Engineer: The target is a HicB family antitoxin from an Erysipelotrichaceae bacterium, possibly just one domain of it: MNYPMRLYTVETVEGPEWIAEFVDIFGCVGGGNTAKGALEDALINLEYYLGFVKERGEDIPQPSDYNECNGKIALRLPKSMHRRLLKLSEDEGKSLNQLILDSFERKMGGNE

The starting design is an 88-residue minibinder: MSEEDKQLIDLYVRKMYFYIEIFKVLGPNIFDLEGFLEFVKKLYEKVVKQYESLSEEEKKEVERRNPDFLEILKELKEVYEELKELLQ

Structure prediction before any mutation:
């Protein structure tokens, strides 16, 4: 199973660092002084992740399937943020869904 | 501190969460436990070096952006210490 990966550089005070990021797996990121090193680092981290998934008894996640967009996501919030959103929902007379959608539209460049 | 440096620290915070969670679930069952120890050690040292290279103002900015930063870093150090004990 091949997961999509981004390979890019970031600038640090010590020069460029290569980053290999598995976009579908949060925090599964390799870094290194070379692209090859970053890739190798990320692949080893992927193996740790697959062991993690197996131990929890879960299915290995499929790579992203953009054709399966049905308009639903699962969102997990810190408890404090959840409370703040509930209070804002009550104060503004908007559902949580509406509040979240408004925020996402600004982030995705919904400006006119 | 540059925006790229801030984004790099945020990336490292995500990587710290990743290793901490791996250890919480797998513990001694981690494939290649010695390799995992080395990865945790290198990340910890890299994050500490990057953080301590910052001015006091920049450190406060990191902590404001990542309120749990010092707690996560402490937790990663604890994972490192437990990994050393498991291998000895």
């Amino acid at each position: 199973m091949n997961y999509p990966m981004r390979l890019y550089t970031v600038e640090t005070v010590e020069g460029p660092e290569w980053i290999a990021e598995f976009v579908d797996i949060f925090g599964c990121v390799g870094g290194g002084n070379t692209a090859k090193g970053a890739l190798e680092d990320a692949l080893i981290n992927l193996e740790y992740y697959l062991g993690f998934v197996k131990e929890r008894g879960e299915d290995i996640p499929q790579p992203s399937d953009y054709n399966e967009c049905n308009g639903k996501i699962a969102l997990r919030l810190p408890k404090s943020m959840h409370r703040r959103l509930l209070k804002l929902s009550e104060d503004e007379g908007k559902s949580l869904n509406q509040l979240i959608l408004d925020s996402f539209e600004r982030k995705m460049g919904g400006n006119e | 501190m540059s925006e790229e440096d801030k984004q790099l620290i945020d990336l490292y915070v995500r990587k710290m969460y990743f290793y901490i969670e791996i250890f919480k679930v797998l513990g001694p069952n981690i494939f290649d436990l010695e390799g995992f120890l080395e990865f945790v050690k290198k990340l910890y040292e890299k994050v500490v070096k990057q953080y301590e290279s910052l001015s006091e103002e920049e450190k406060k900015e990191v902590e404001r952006r990542n309120p749990d930063f010092l707690e996560i870093l402490k937790e990663l150090k604890e994972v490192y210490e437990e990994l050393k004990e498991l291998l000895q």

How does it sit?

Analyst: Structures and the effects of swaps alike are inferred by computation, not measured. The binder uses two helices and the loop between them. Along helix 1, L8 and L11 lie on the target's strands, F18 and Y19 meet target N45, and I22, V25 and L26 gather around target F52. From the loop and helix 2, I30, F36 and F39 surround target Y48, while K46 and K49 form salt bridges with target E17 and E14.

Engineer: Briefly, what does L26H do to binding?

Analyst: It is predicted to impair it severely. L26, in helix 1, rests against G51, F52 and E55 on the target's helix. With histidine, no reliable pose emerges. A polar ring probably suits this patch poorly compared with an aliphatic side chain.

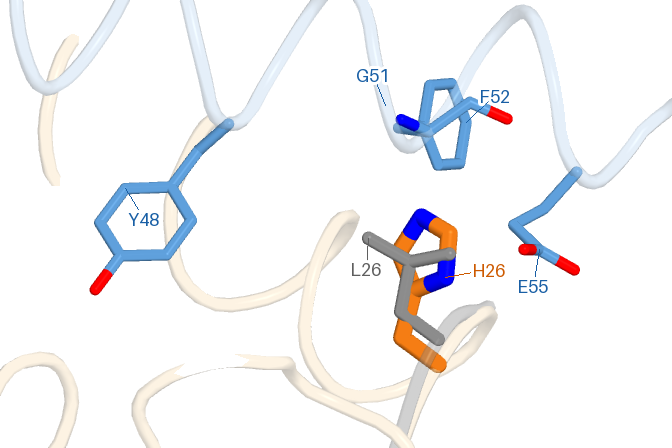
L26H beside target Y48, G51, F52 and E55, with the old side chain gray, the new one orange and target residues blue. Each close-up shows one of several predicted models, with close polar atoms joined by dashes; the description keeps to bonds found in a majority of the models.

Engineer: How would you rate D32N?

Analyst: Most likely very beneficial, by the prediction. In the binder's loop, D32 only grazes target Y48, whereas N32 makes a backbone hydrogen bond to it. Binder Q50 and S53 also reach target V13, though binder K15 loses its hydrogen bond to target V29 and salt bridge to D41. Shedding a negative charge may help against this acidic surface. D32N joins the running best.

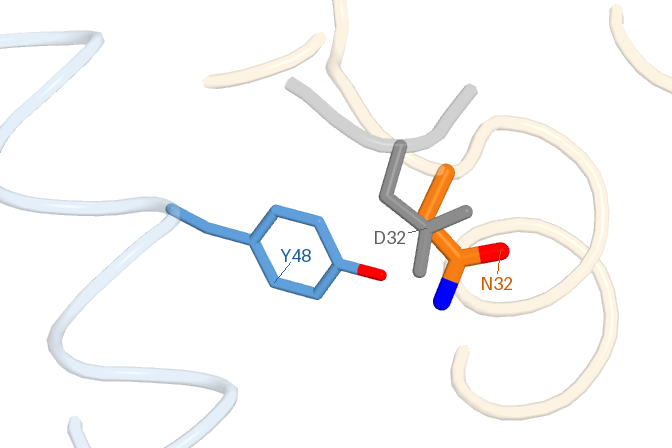
D32N beside target Y48.

Engineer: Does Y19I strengthen binding?

Analyst: No, predicted binding gets much weaker. Y19, in helix 1, both lies against target N45 and hydrogen-bonds to it. Isoleucine is shorter, has no hydroxyl and hardly reaches N45. The pose shifts too, suggesting that tyrosine helps position the helix.

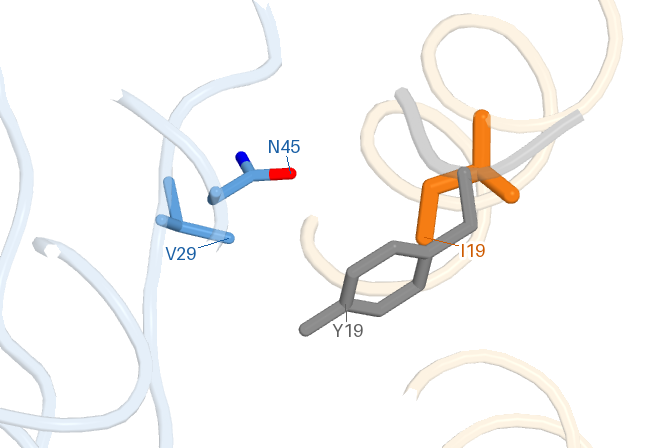
Y19I with target V29 and N45.

Engineer: And the effect of S53M?

Analyst: A large predicted impairment. Serine in helix 2 sits against target V13, while methionine only brushes V13 and E14. Binder F39 loses target D41 and N45, although some polar contacts return elsewhere. The long side chain may fit this edge poorly.

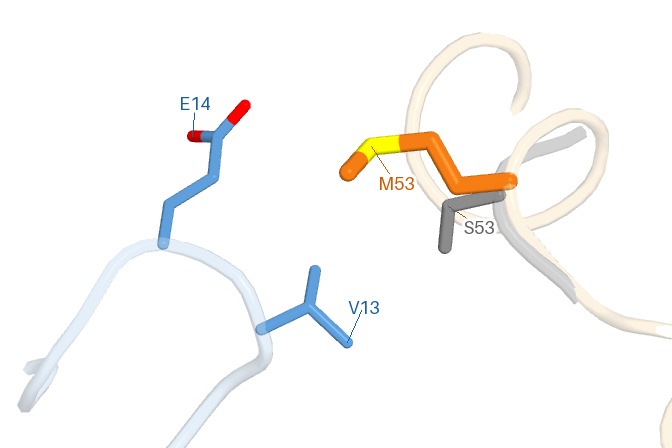
S53M near target V13 and E14, with the old binder laid onto the new pose.

Engineer: How does V25L rate?

Analyst: Very harmful, in the prediction. Both residues touch target F52, E55 and R56 from helix 1, but with leucine the pose moves: binder L26 leaves target G51, and binder L8 trades target V10 and T12 for E17 and I19. There may be too little room for the extra carbon.

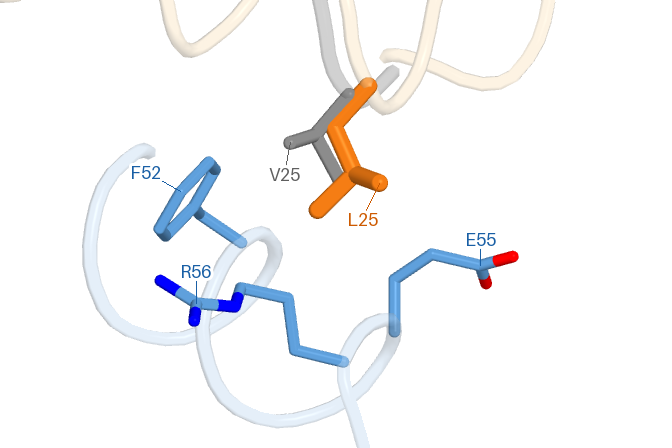
V25L against target F52, E55 and R56.

Engineer: Is binding stronger with F18N?

Analyst: No, it is predicted to be far weaker. F18, midway along helix 1, spans target G27, C28, N45 and Y49. Asparagine leaves no dependable pose, presumably because a small polar amide cannot fill the ring's space.

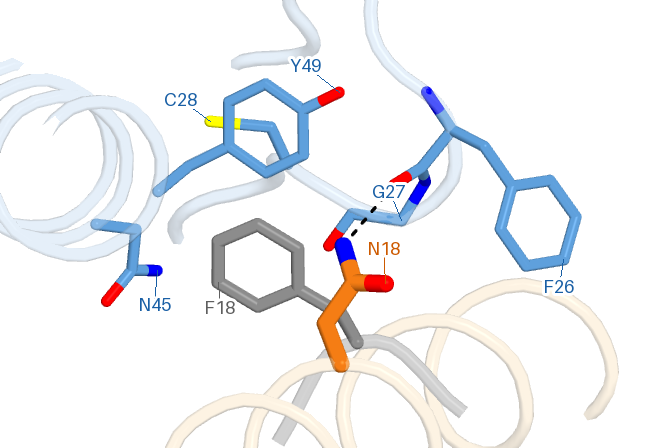
F18N amid target F26, G27, C28, N45 and Y49.

Engineer: In short, what does G35K do?

Analyst: It improves predicted binding. Glycine in helix 2 scarcely meets target Y48, while lysine reaches target I44. Its carbon chain offers a packing surface, and it generally favors a helix more than glycine does. The running best now has D32N+G35K.

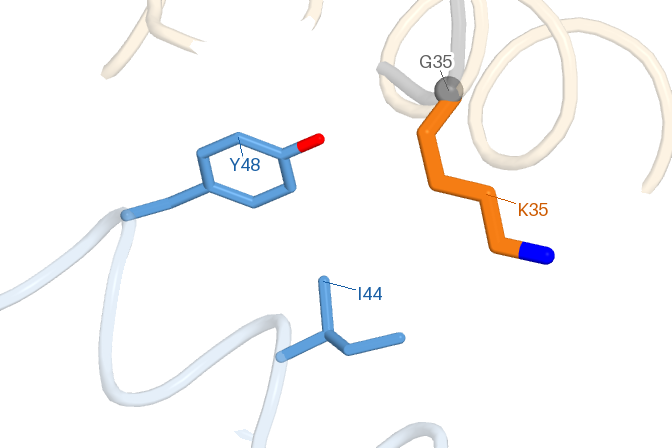
G35K near target I44 and Y48.

Engineer: Your rating for S53I?

Analyst: Most likely neutral, as modelled. Isoleucine keeps serine's contact with target V13, though binder Q50 loses its own. So the trouble with methionine is probably its length or shape, not its hydrophobicity. Serine stays.

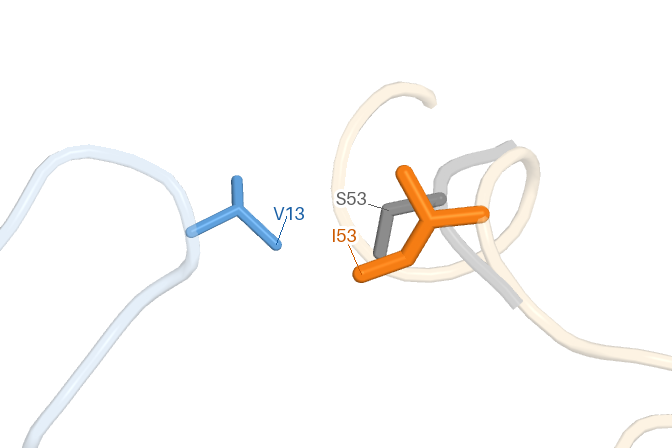
S53I beside target V13.

Engineer: Does F18Q tighten binding?

Analyst: No, predicted binding falls sharply. As with asparagine, no trustworthy pose replaces the one with phenylalanine against target G27, C28, N45 and Y49. A longer amide apparently still cannot stand in for a broad nonpolar ring.

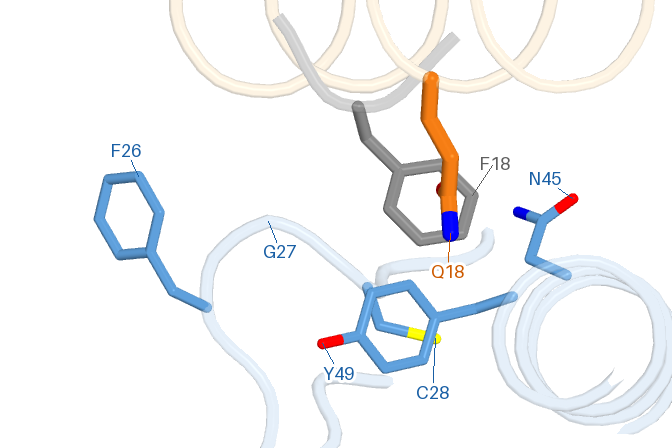
F18Q amid target F26, G27, C28, N45 and Y49.

Engineer: What does K35L mean for binding?

Analyst: It is expected to impair it. Leucine touches target I44 just as lysine does. Binder Q50 and S53 come off target V13, while binder K15 regains its hydrogen bond to target V29. Touching I44 seems not to be the whole story, and lysine's charge may matter.

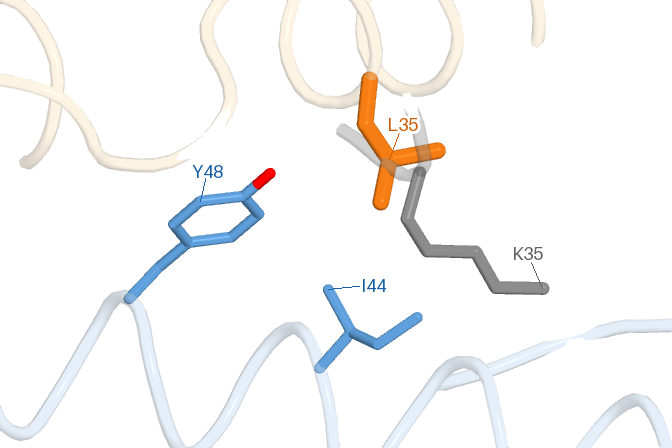
K35L near target I44 and Y48.

Engineer: How do you judge E21S?

Analyst: Predicted neutral. At binder position 21, in helix 1, both glutamate and serine only skim target F52, so there seems little to lose. Glutamate stays.

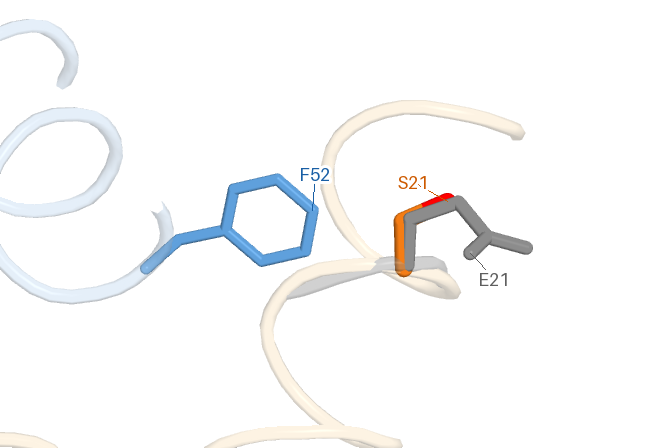
E21S near target F52.

Engineer: Does Q50V make binding stronger?

Analyst: No, modelled binding gets weaker. Q50, in helix 2, lies against target V13 and hydrogen-bonds to its backbone. Valine is short, has no side-chain hydrogen bonding and holds no lasting contact. Binder K49 and S53 also lose their packing on target E14 and V13, so glutamine may steady this end of the interface.

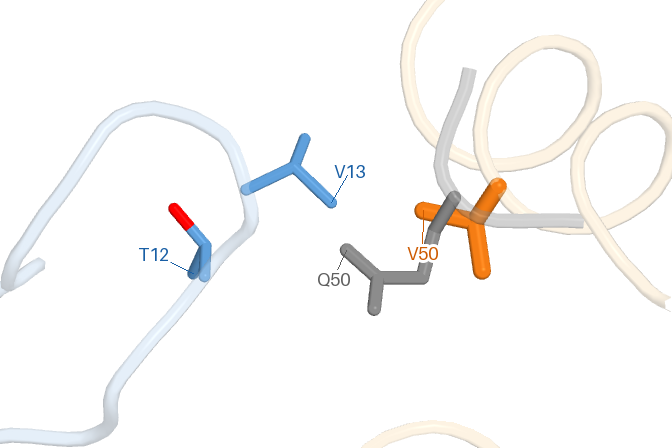
Q50V near target T12 and V13.

Engineer: The short answer on V25S?

Analyst: It greatly impairs predicted binding. Serine keeps target F52 but loses E55 and R56, and binder K35 and Q50 lose packing farther away. It is probably too small and polar to cover what valine covers.

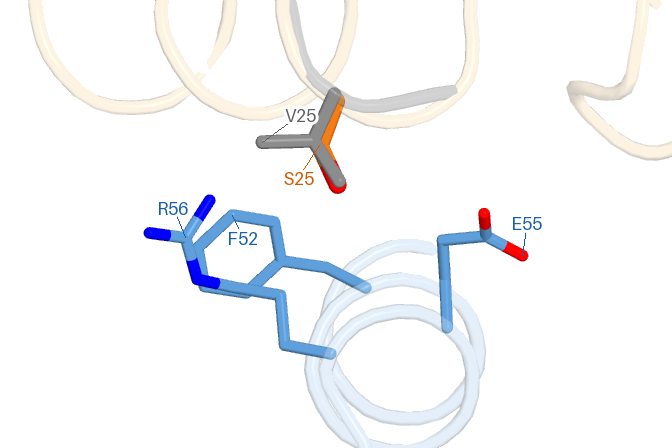
V25S with target F52, E55 and R56, the old binder laid onto the new pose.

Engineer: How would you rate V25H?

Analyst: The prediction is very harmful. Histidine retains target F52 and R56 but not E55, and binder L26 comes away from target G51, as it does with leucine here. Extra bulk may be displacing the helix.

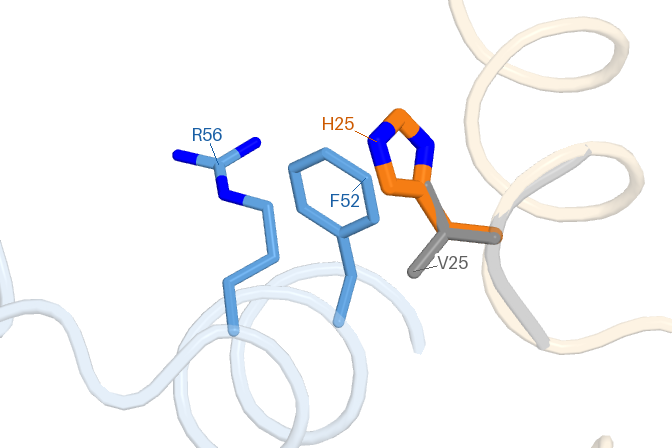
V25H with target F52 and R56, the old binder laid onto the new pose.

Engineer: Does K15V strengthen binding?

Analyst: Yes, it is predicted to. In the running best, this helix 1 lysine rests on target V29 without its starting polar bonds. Valine keeps that contact, while binder L11 loses V29. The contacts don't explain the gain, but a small nonpolar group may suit the spot better than an unpaired charge. The running best becomes K15V+D32N+G35K.

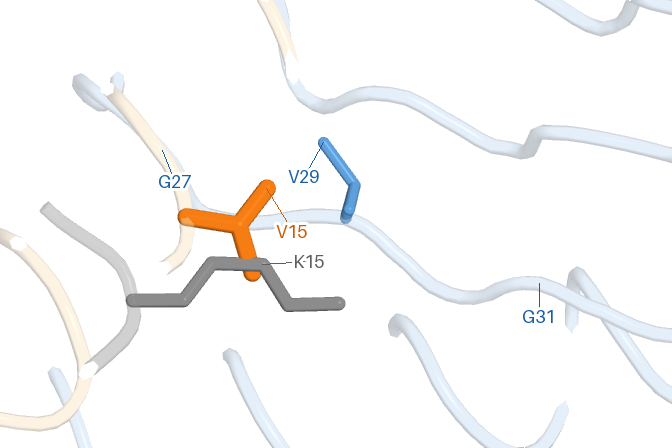
K15V with target G27, V29 and G31.

Engineer: Briefly, E21N and binding?

Analyst: No predicted effect. Asparagine settles against target F52, which the binder's glutamate only skims, yet that brings no evident benefit. The position seems tolerant, and glutamate stays.

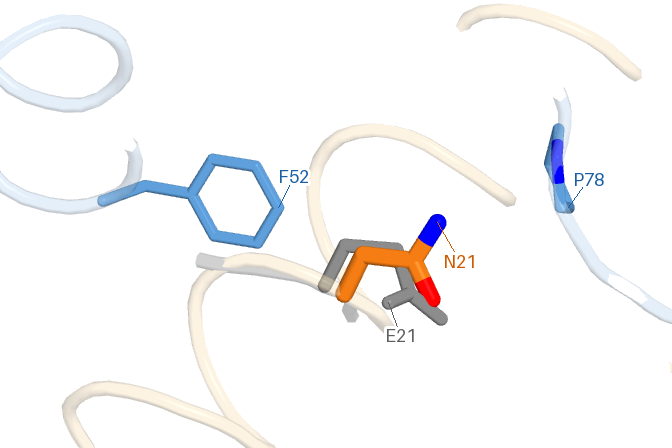
E21N with target F52 and P78.

Engineer: Your verdict on V25P?

Analyst: Very harmful, as computed. Valine's fit against target F52, E55 and R56 gives way to no credible pose. Proline lacks the backbone NH that a helix uses for hydrogen bonding, so it may distort helix 1.

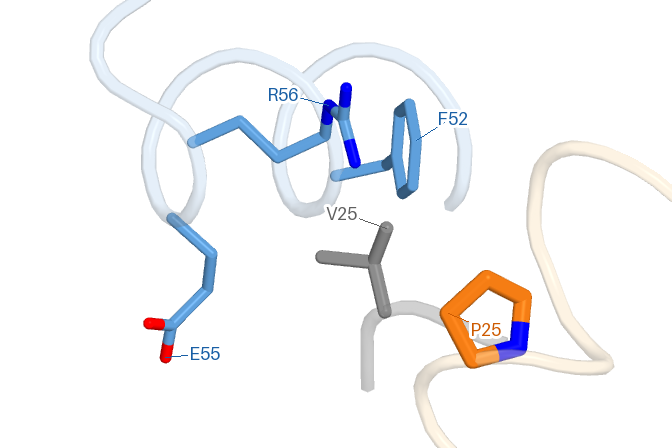
V25P with target F52, E55 and R56.

Engineer: Does Y17W increase affinity?

Analyst: No, predicted binding stays about the same. Tyrosine and tryptophan both lean on target F26 from helix 1, and the larger ring appears to add nothing. Tyrosine stays.

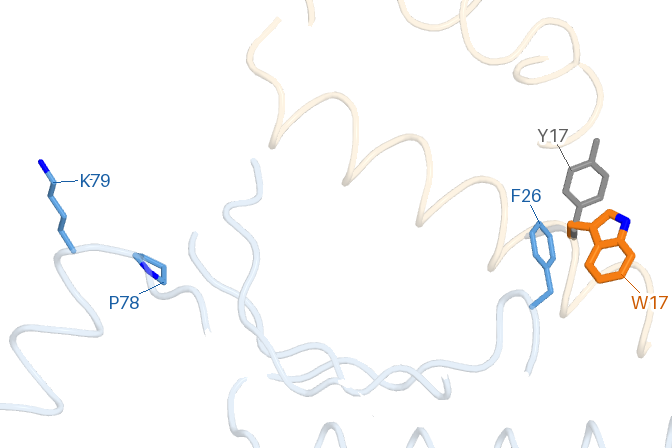
Y17W with target F26, P78 and K79.

Engineer: Which design comes out best overall?

Analyst: K15V+D32N+G35K, which has a confidently modelled interface and far better predicted binding than the start. Its sequence is: MSEEDKQLIDLYVRVMYFYIEIFKVLGPNIFNLEKFLEFVKKLYEKVVKQYESLSEEEKKEVERRNPDFLEILKELKEVYEELKELLQ

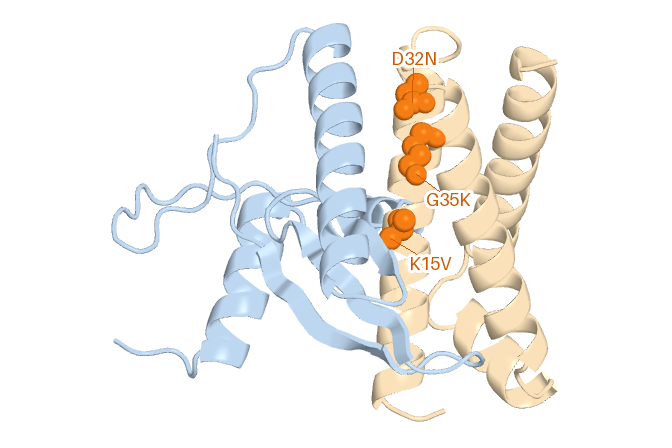
The final complex, with the target pale blue, the binder pale orange and side chains that differ from the start as orange spheres.

Engineer: So what does this target want from a binder?

Analyst: The predictions favor a closely fitted helix 1: phenylalanine at 18 spanning target G27, C28, N45 and Y49, tyrosine at 19 bonding to target N45, and compact valine at 25 with leucine at 26 around target F52. They also favor valine over lysine at 15 against target V29, neutral asparagine at 32 beside target Y48, lysine at 35 on target I44, and glutamine at 50 reaching the backbone of target V13.

Binder position 21 accepts small polar residues, 17 takes tyrosine or tryptophan, and 53 takes serine or isoleucine. The swaps to avoid, by these predictions, are amides at 18, isoleucine at 19, histidine at 26, leucine at 35, valine at 50, methionine at 53, and bulkier residues, serine or proline at 25.